Designing a Minibinder for a Cyanobacterial DUF4332 Protein

An arginine on a target helix stands out at this site, met by both acidic and nonpolar side chains of the starting binder. The target is a DUF4332 domain-containing protein from Cyanophyceae, possibly just one domain of it. All structures and binding effects here are computed, not measured.

Target sequence: MANFPIHQLPGISEPQAQALANLGLATTEHLRRQGKSVAQRQALAQTLAVPDRYVAKWVVLAELASLPSVGCTYNGLLLHAGVISIAQLAETATSTLYTRIKRLHVKNMQRADLCPSPDQVSTWIQQAKQAKR

Starting binder, 84 residues: DILEFFRELVRKNPSLRKFRREFEREYREKQREIARNPERKRELLQELFEELQDIFMMAEDISPDQFVDATIQLSKILRRLLRQ

The two are predicted to dock like this:
Amino acid sequence: MANFPIHQLPGISEPQAQALANLGLATTEHLRRQGKSVAQRQALAQTLAVPDRYVAKWVVLAELASLPSVGCTYNGLLLHAGVISIAQLAETATSTLYTRIKRLHVKNMQRADLCPSPDQVSTWIQQAKQAKR
Amino acid sequence: DILEFFRELVRKNPSLRKFRREFEREYREKQREIARNPERKRELLQELFEELQDIFMMAEDISPDQFVDATIQLSKILRRLLRQ
Repeated sequence: MANFPIHQLPGISEPQAQALANLGLATTEHLRRQGKSVAQRQALAQTLAVPDRYVAKWVVLAELASLPSVGCTYNGLLLHAGVISIAQLAETATSTLYTRIKRLHVKNMQRADLCPSPDQVSTWIQQAKQAKR
Repeated sequence: DILEFFRELVRKNPSLRKFRREFEREYREKQREIARNPERKRELLQELFEELQDIFMMAEDISPDQFVDATIQLSKILRRLLRQ
């Protein structure tokens, strides 16, 4: 399982990353473990004075980043493609996920040539299946 | 319009109704700041985009395809607004 400094999460602000680090949650692995339950996420959100949804998003991004082929490079893209857990990713067909990402990348990012390949998507899914077991 | 898009999203996903007041307040604040600082328009609209996606992630009855469709539609709105 890959592990990253928390400041590498897409969309997290420097003050937010520092606040997590001050609570001992300086890495994506720390955040995954301390944000597993609704109660844990609510407590973190209260302590950090942010909406619950911010902590929920950071935890999802941290979980997805734990897959080495995903990391912090692709966790944001997966989130935008509607993937919110490793378990969900593991049960998604390669062609289905690739089509969603292609739609997002071409229409949203305007860069079809930068779209992850079907082989990369298959690798993400296979790693998710391994991690789920 | 971003606000019209949000209101349609809430209509289709009633679980999001609890976010209406907060999002509409944030929208108005961002619009006022854009009027004061037009050079920040891209940044502030992108922040609204991200906030909408954060809210939409909380929808209990949305499928991944519905989420992708909404993201694409919102991106079209953003591009149109940035051309103005």

Binder helices 2 and 3 meet target Arg53, helix 3 also reaches Lys57, and helix 4 runs along target Arg100 to Asn108. Every swap is made in the binder and judged against the running best.

Round 1. Problem: What happens with Glu26 to Val in helix 2 and Gln53 to Arg in helix 3? Solution: Predicted binding is stronger, and this becomes the running best. Val26 grazes target Arg53, where glutamate had no steady contact. Binder Arg53 turns a light touch on target His80 into packing and a hydrogen bond, despite nearing the like charge of target Lys57. Either swap could be responsible.

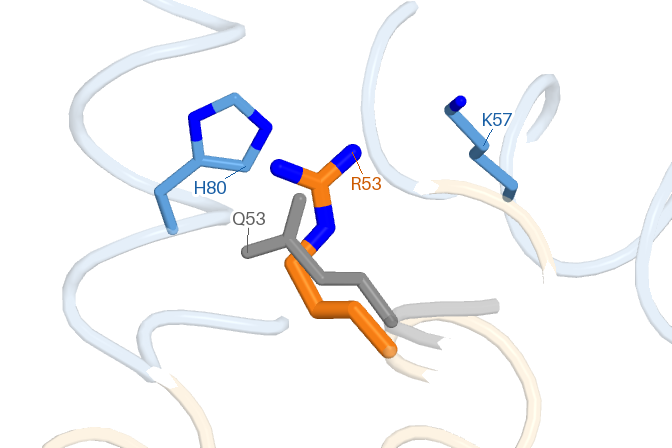
Gln53 to Arg beside target Lys57 and His80, with the old side chain gray, the new one orange and target residues blue. The close-ups each come from a single predicted structure, whose polar contacts are dashed; the text counts only contacts that most of the models share.

Round 2. Problem: How do Glu22 to Phe in helix 2 and Ser75 to Ala in helix 4 fare? Solution: The model finds binding far less likely, so both are dropped. Position 22 trades its salt bridge with target Arg53 for packing. Position 75 loses its hydrogen bond to target Asn108 and rests on Met109. Nonpolar contact may be a poor substitute for these polar links.

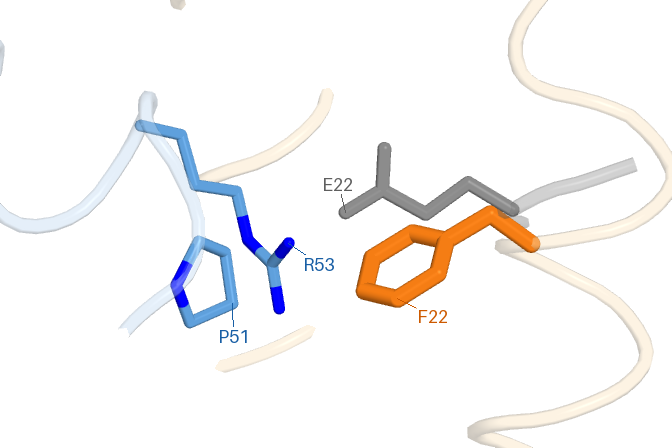
Glu22 to Phe, with target Pro51 and Arg53.

Round 3. Problem: What about Phe49 to Tyr in helix 3 with Ile72 to Ala in helix 4? Solution: Predicted binding is much weaker, and neither stays. Either ring at 49 only brushes target Asn108. Ile72 lies against target Arg103 and Lys107, whose long stems offer nonpolar surface, while alanine merely grazes Asn108. That lost packing is the likelier cause.

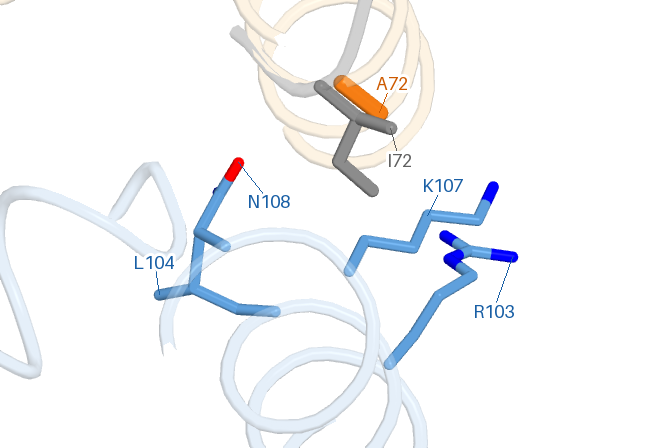
Ile72 to Ala, with target Arg103, Leu104, Lys107 and Asn108.

Round 4. Problem: What does Ser75 to Tyr do in helix 4? Solution: Predicted binding is about the same, so serine remains. The hydrogen bond to target Asn108 gives way to packing on Lys107 and Asn108, while binder Lys76 approaches the like-charged Lys107. The serine bond appears replaceable.

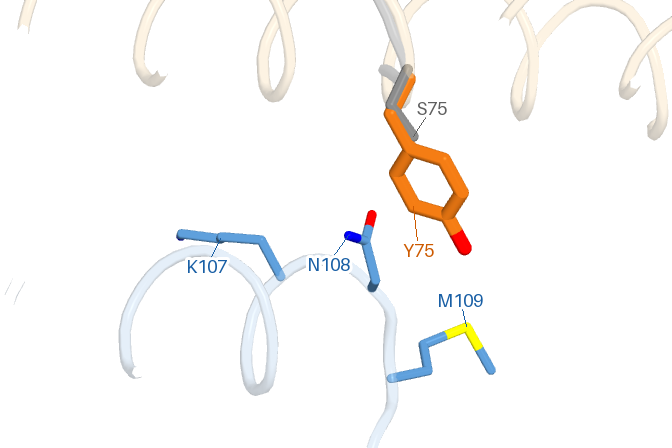
Ser75 to Tyr, with target Lys107, Asn108 and Met109.

Round 5. Problem: What follows from Glu51 to Val and Met57 to Val, both in helix 3? Solution: Binding is far less likely by the model, and the pair is discarded. The variant cannot be placed reliably. In the running best, Glu51 forms a salt bridge with target Arg53 and a hydrogen bond with Tyr54, while Met57 lies against target Ala56, Lys57 and Leu79. Valine has neither glutamate's charge nor methionine's reach, so either loss could matter.

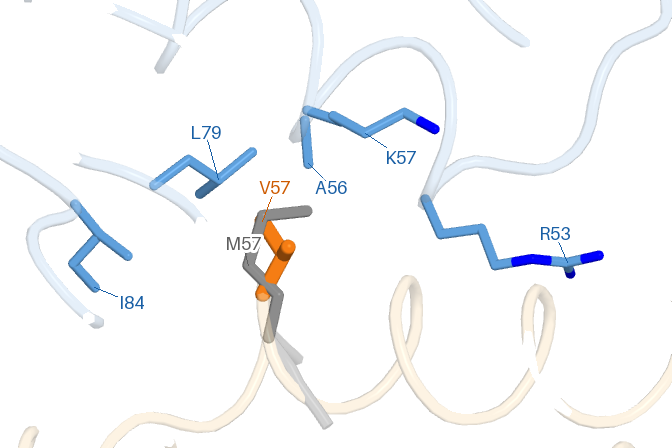
Met57 to Val, with target Arg53, Ala56, Lys57, Leu79 and Ile84.

Round 6. Problem: How does Pro64 to Leu in helix 4 turn out? Solution: Predicted binding is much weaker, so proline stays. It nestles against target Gly82 and Arg100, whereas leucine yields no dependable pose. Proline's compact ring may suit this close approach, and its rigidity may help start the helix.

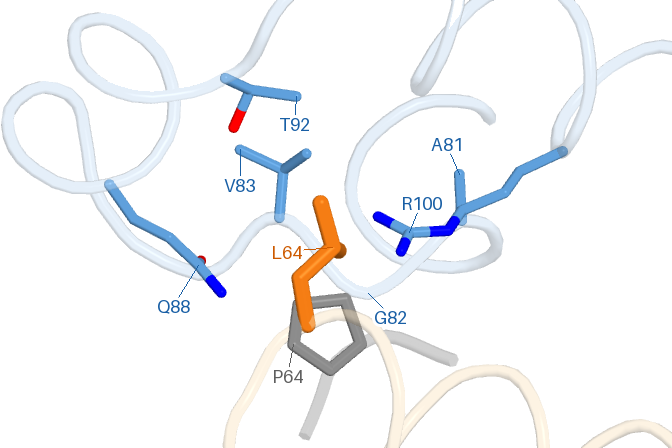
Pro64 to Leu, with nearby target residues including Gly82 and Arg100.

Round 7. Problem: What comes of Lys41 to Arg in helix 3? Solution: Predicted binding hardly moves, and lysine is retained. The charge is preserved, and neither side chain holds a steady contact with the target.

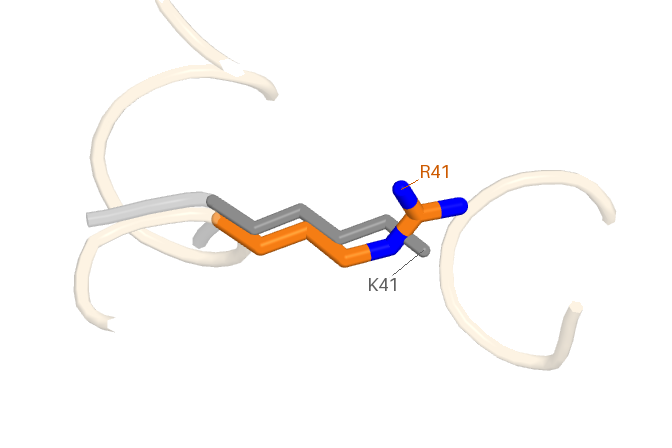
Lys41 to Arg, with no target residue close enough to draw.

Round 8. Problem: What about Val26 to Leu in helix 2 with Phe67 to His in helix 4? Solution: The variant is less likely to bind, by the model, and is set aside. Position 26 loses its light touch on target Arg53. His67 keeps phenylalanine's contact with target Gly82 but not with His80. Binder Val68 and Thr71 gain packing, so the contacts give no clear explanation.

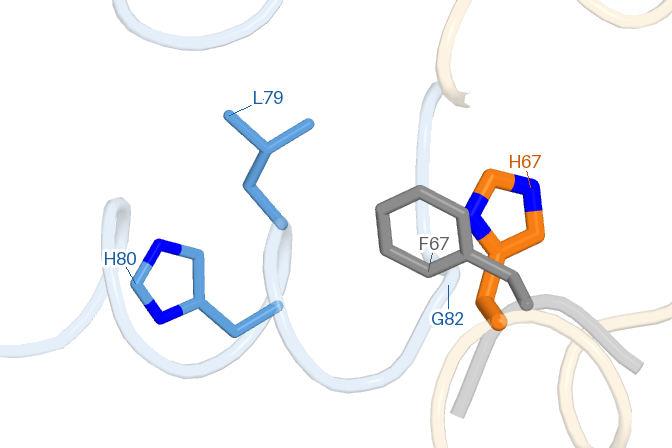
Phe67 to His, with target Leu79, His80 and Gly82.

Round 9. Problem: What happens with binder Arg53 to Thr in helix 3? Solution: Predicted binding is essentially level, and arginine stays. Threonine gives up the packing and hydrogen bond with target His80 but avoids the like charge of target Lys57, and binder Glu50 now bonds to His80. These changes may offset each other.

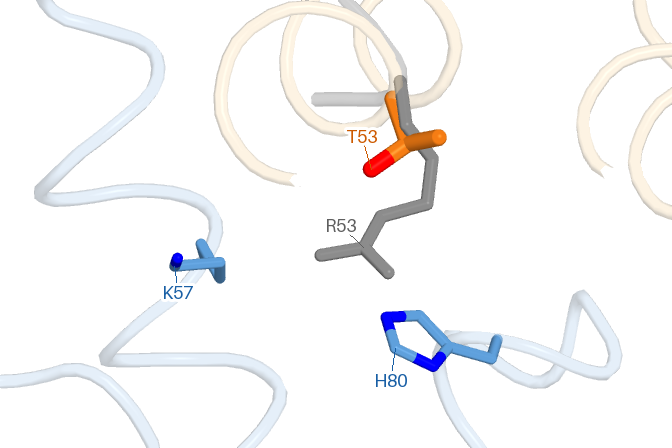
Binder Arg53 to Thr, with target Lys57 and His80.

Round 10. Problem: What does Glu51 to Lys do in helix 3? Solution: Binding becomes far less likely in the model, so glutamate remains. No trustworthy pose emerges. Lysine puts a positive charge where glutamate pairs with target Arg53 and bonds to Tyr54. Together with round 5, this suggests the acid itself matters.

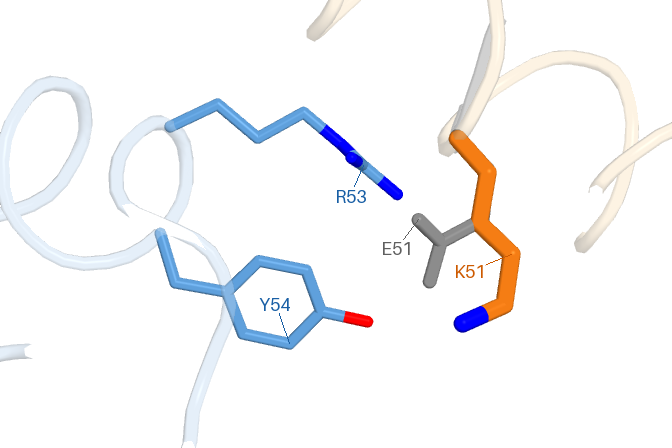
Glu51 to Lys, laid onto the earlier design's pose, with target Arg53 and Tyr54.

Round 11. Problem: How do Val26 to His in helix 2 and Asp65 to Asn in helix 4 fare? Solution: Predicted binding is much weaker, and both are dropped. Histidine, like valine, just skims target Arg53. Neutral Asn65 reduces a salt bridge with target Arg100 to a hydrogen bond, and binder Glu51 loses its bond to target Tyr54. The missing charge is a plausible cause, though it is not tested alone.

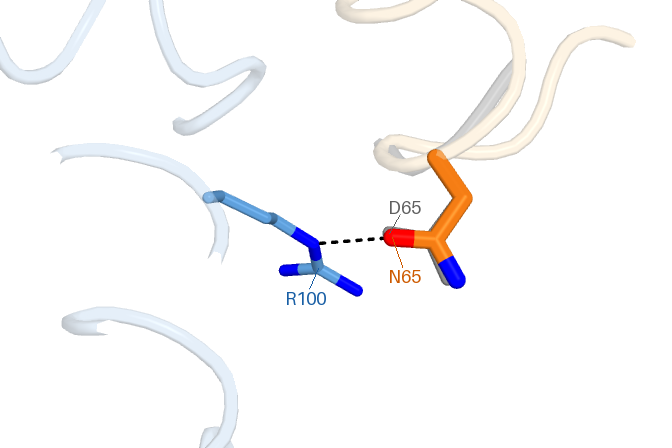
Asp65 to Asn, with target Arg100.

Round 12. Problem: What follows from Glu22 to Pro in helix 2 and Pro64 to Phe in helix 4? Solution: The model rates binding far less likely, and neither is kept. The binder has no reliable placement. Proline cannot form Glu22's salt bridge with target Arg53 and may disrupt the helix, while phenylalanine may crowd target Gly82 and Arg100.

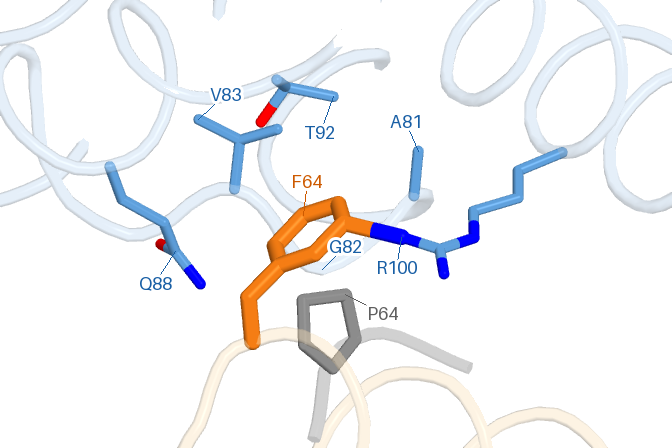
Pro64 to Phe, with nearby target residues including Gly82 and Arg100.

Round 13. Problem: What comes of Thr71 to Ser in helix 4? Solution: Predicted binding is little changed, and threonine stays. Removing its methyl group ends only faint contacts with target Leu104 and Asn108, which apparently contribute little.

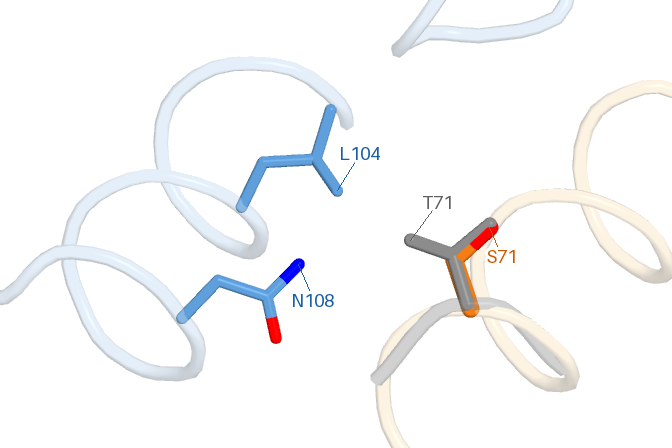
Thr71 to Ser, with target Leu104 and Asn108.

Round 14. Problem: How does Phe67 to Lys in helix 4 turn out? Solution: Predicted binding is stronger, making this the running best. Phenylalanine packs on target His80 and Gly82, whereas lysine just brushes Gly82 and Ile84. Binder Met57 shifts from target Ala56 and Lys57 onto His80, and binder Met58 picks up both vacated residues. Binder Arg53 also no longer sits near target Lys57. Removing the ring may let these neighbours settle better, which histidine, itself a ring, might not allow.

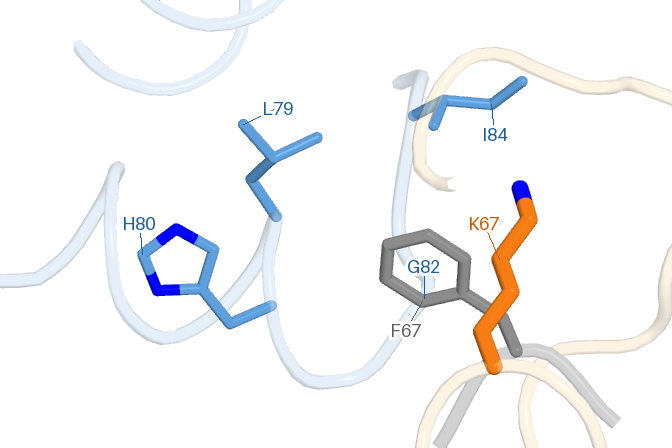
Phe67 to Lys, with target Leu79, His80, Gly82 and Ile84.

Round 15. Problem: What about Gln73 to Glu with Ser75 to Tyr, both in helix 4? Solution: Predicted binding holds about steady, and neither is adopted. Position 73 has no lasting target contact either way. Tyr75 replaces serine's hydrogen bond to target Asn108 with packing and a bond to that residue's backbone, apparently an even trade.

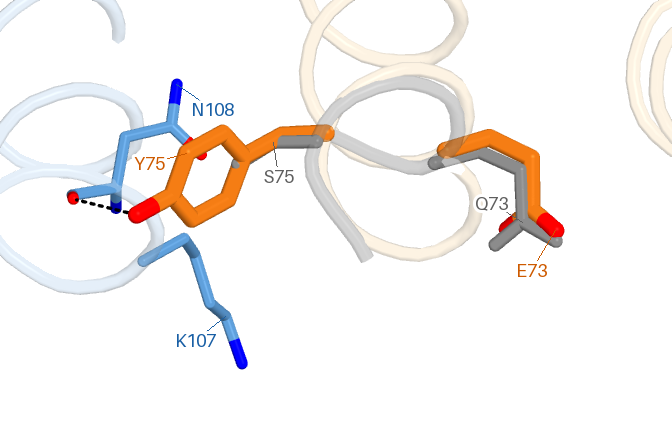
Ser75 to Tyr and Gln73 to Glu, with target Lys107 and Asn108.

Round 16. Problem: What happens with Met58 to Arg in the loop after helix 3 and Asp65 to Ser in helix 4? Solution: Binding is far less likely by the model, so both are discarded. No convincing pose is found. Arginine brings positive charge to where methionine covers target Ala56, Lys57 and Val60, and serine cannot form the salt bridge with target Arg100. Either could explain the result.

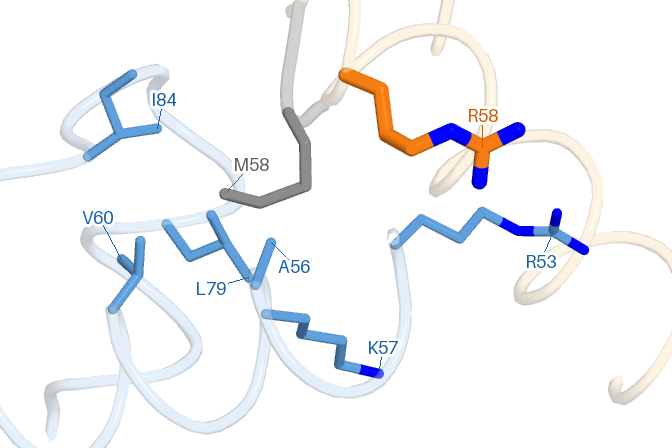
Met58 to Arg, laid onto the earlier design's pose, with target residues including Ala56, Lys57 and Val60.

The overall best comes from round 14 and carries Glu26 to Val, Gln53 to Arg and Phe67 to Lys. Its predicted binding is much stronger than the starting binder's, and its interface is modelled with confidence.

Final binder: DILEFFRELVRKNPSLRKFRREFERVYREKQREIARNPERKRELLQELFEELRDIFMMAEDISPDQKVDATIQLSKILRRLLRQ

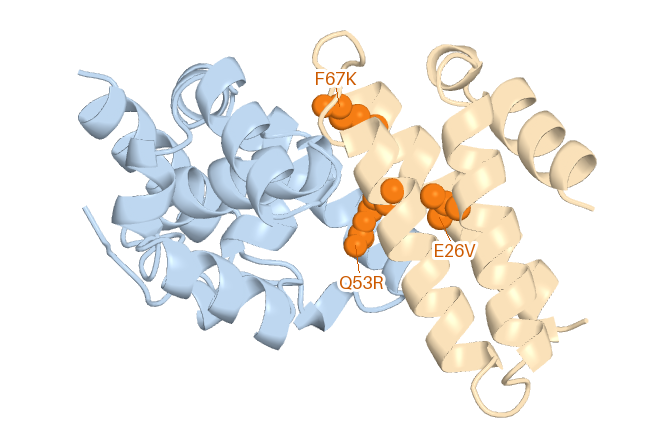
The final complex, with the target pale blue, the binder pale orange and side chains that differ from the start as orange spheres.

The predictions favor acidic side chains facing this positively charged site. The clearest case is binder Glu51 against target Arg53 and Tyr54. Paired swaps also support Glu22 against target Arg53 and Asp65 against target Arg100. Binder Asp54 and Asp69 pair with target Lys57 and Arg103, but are untested.

Among these charges, the model favors compact Pro64 against target Gly82 and lysine over phenylalanine at binder position 67. Less certainly, it favors long nonpolar side chains at binder 57 and 58 and a sizeable one at 72. Binder positions 41, 53, 71, 73 and 75 tolerate at least one alternative. The swaps to avoid are those that neutralize or reverse the interface acids, add bulk at 64, or shorten or charge the nonpolar contacts.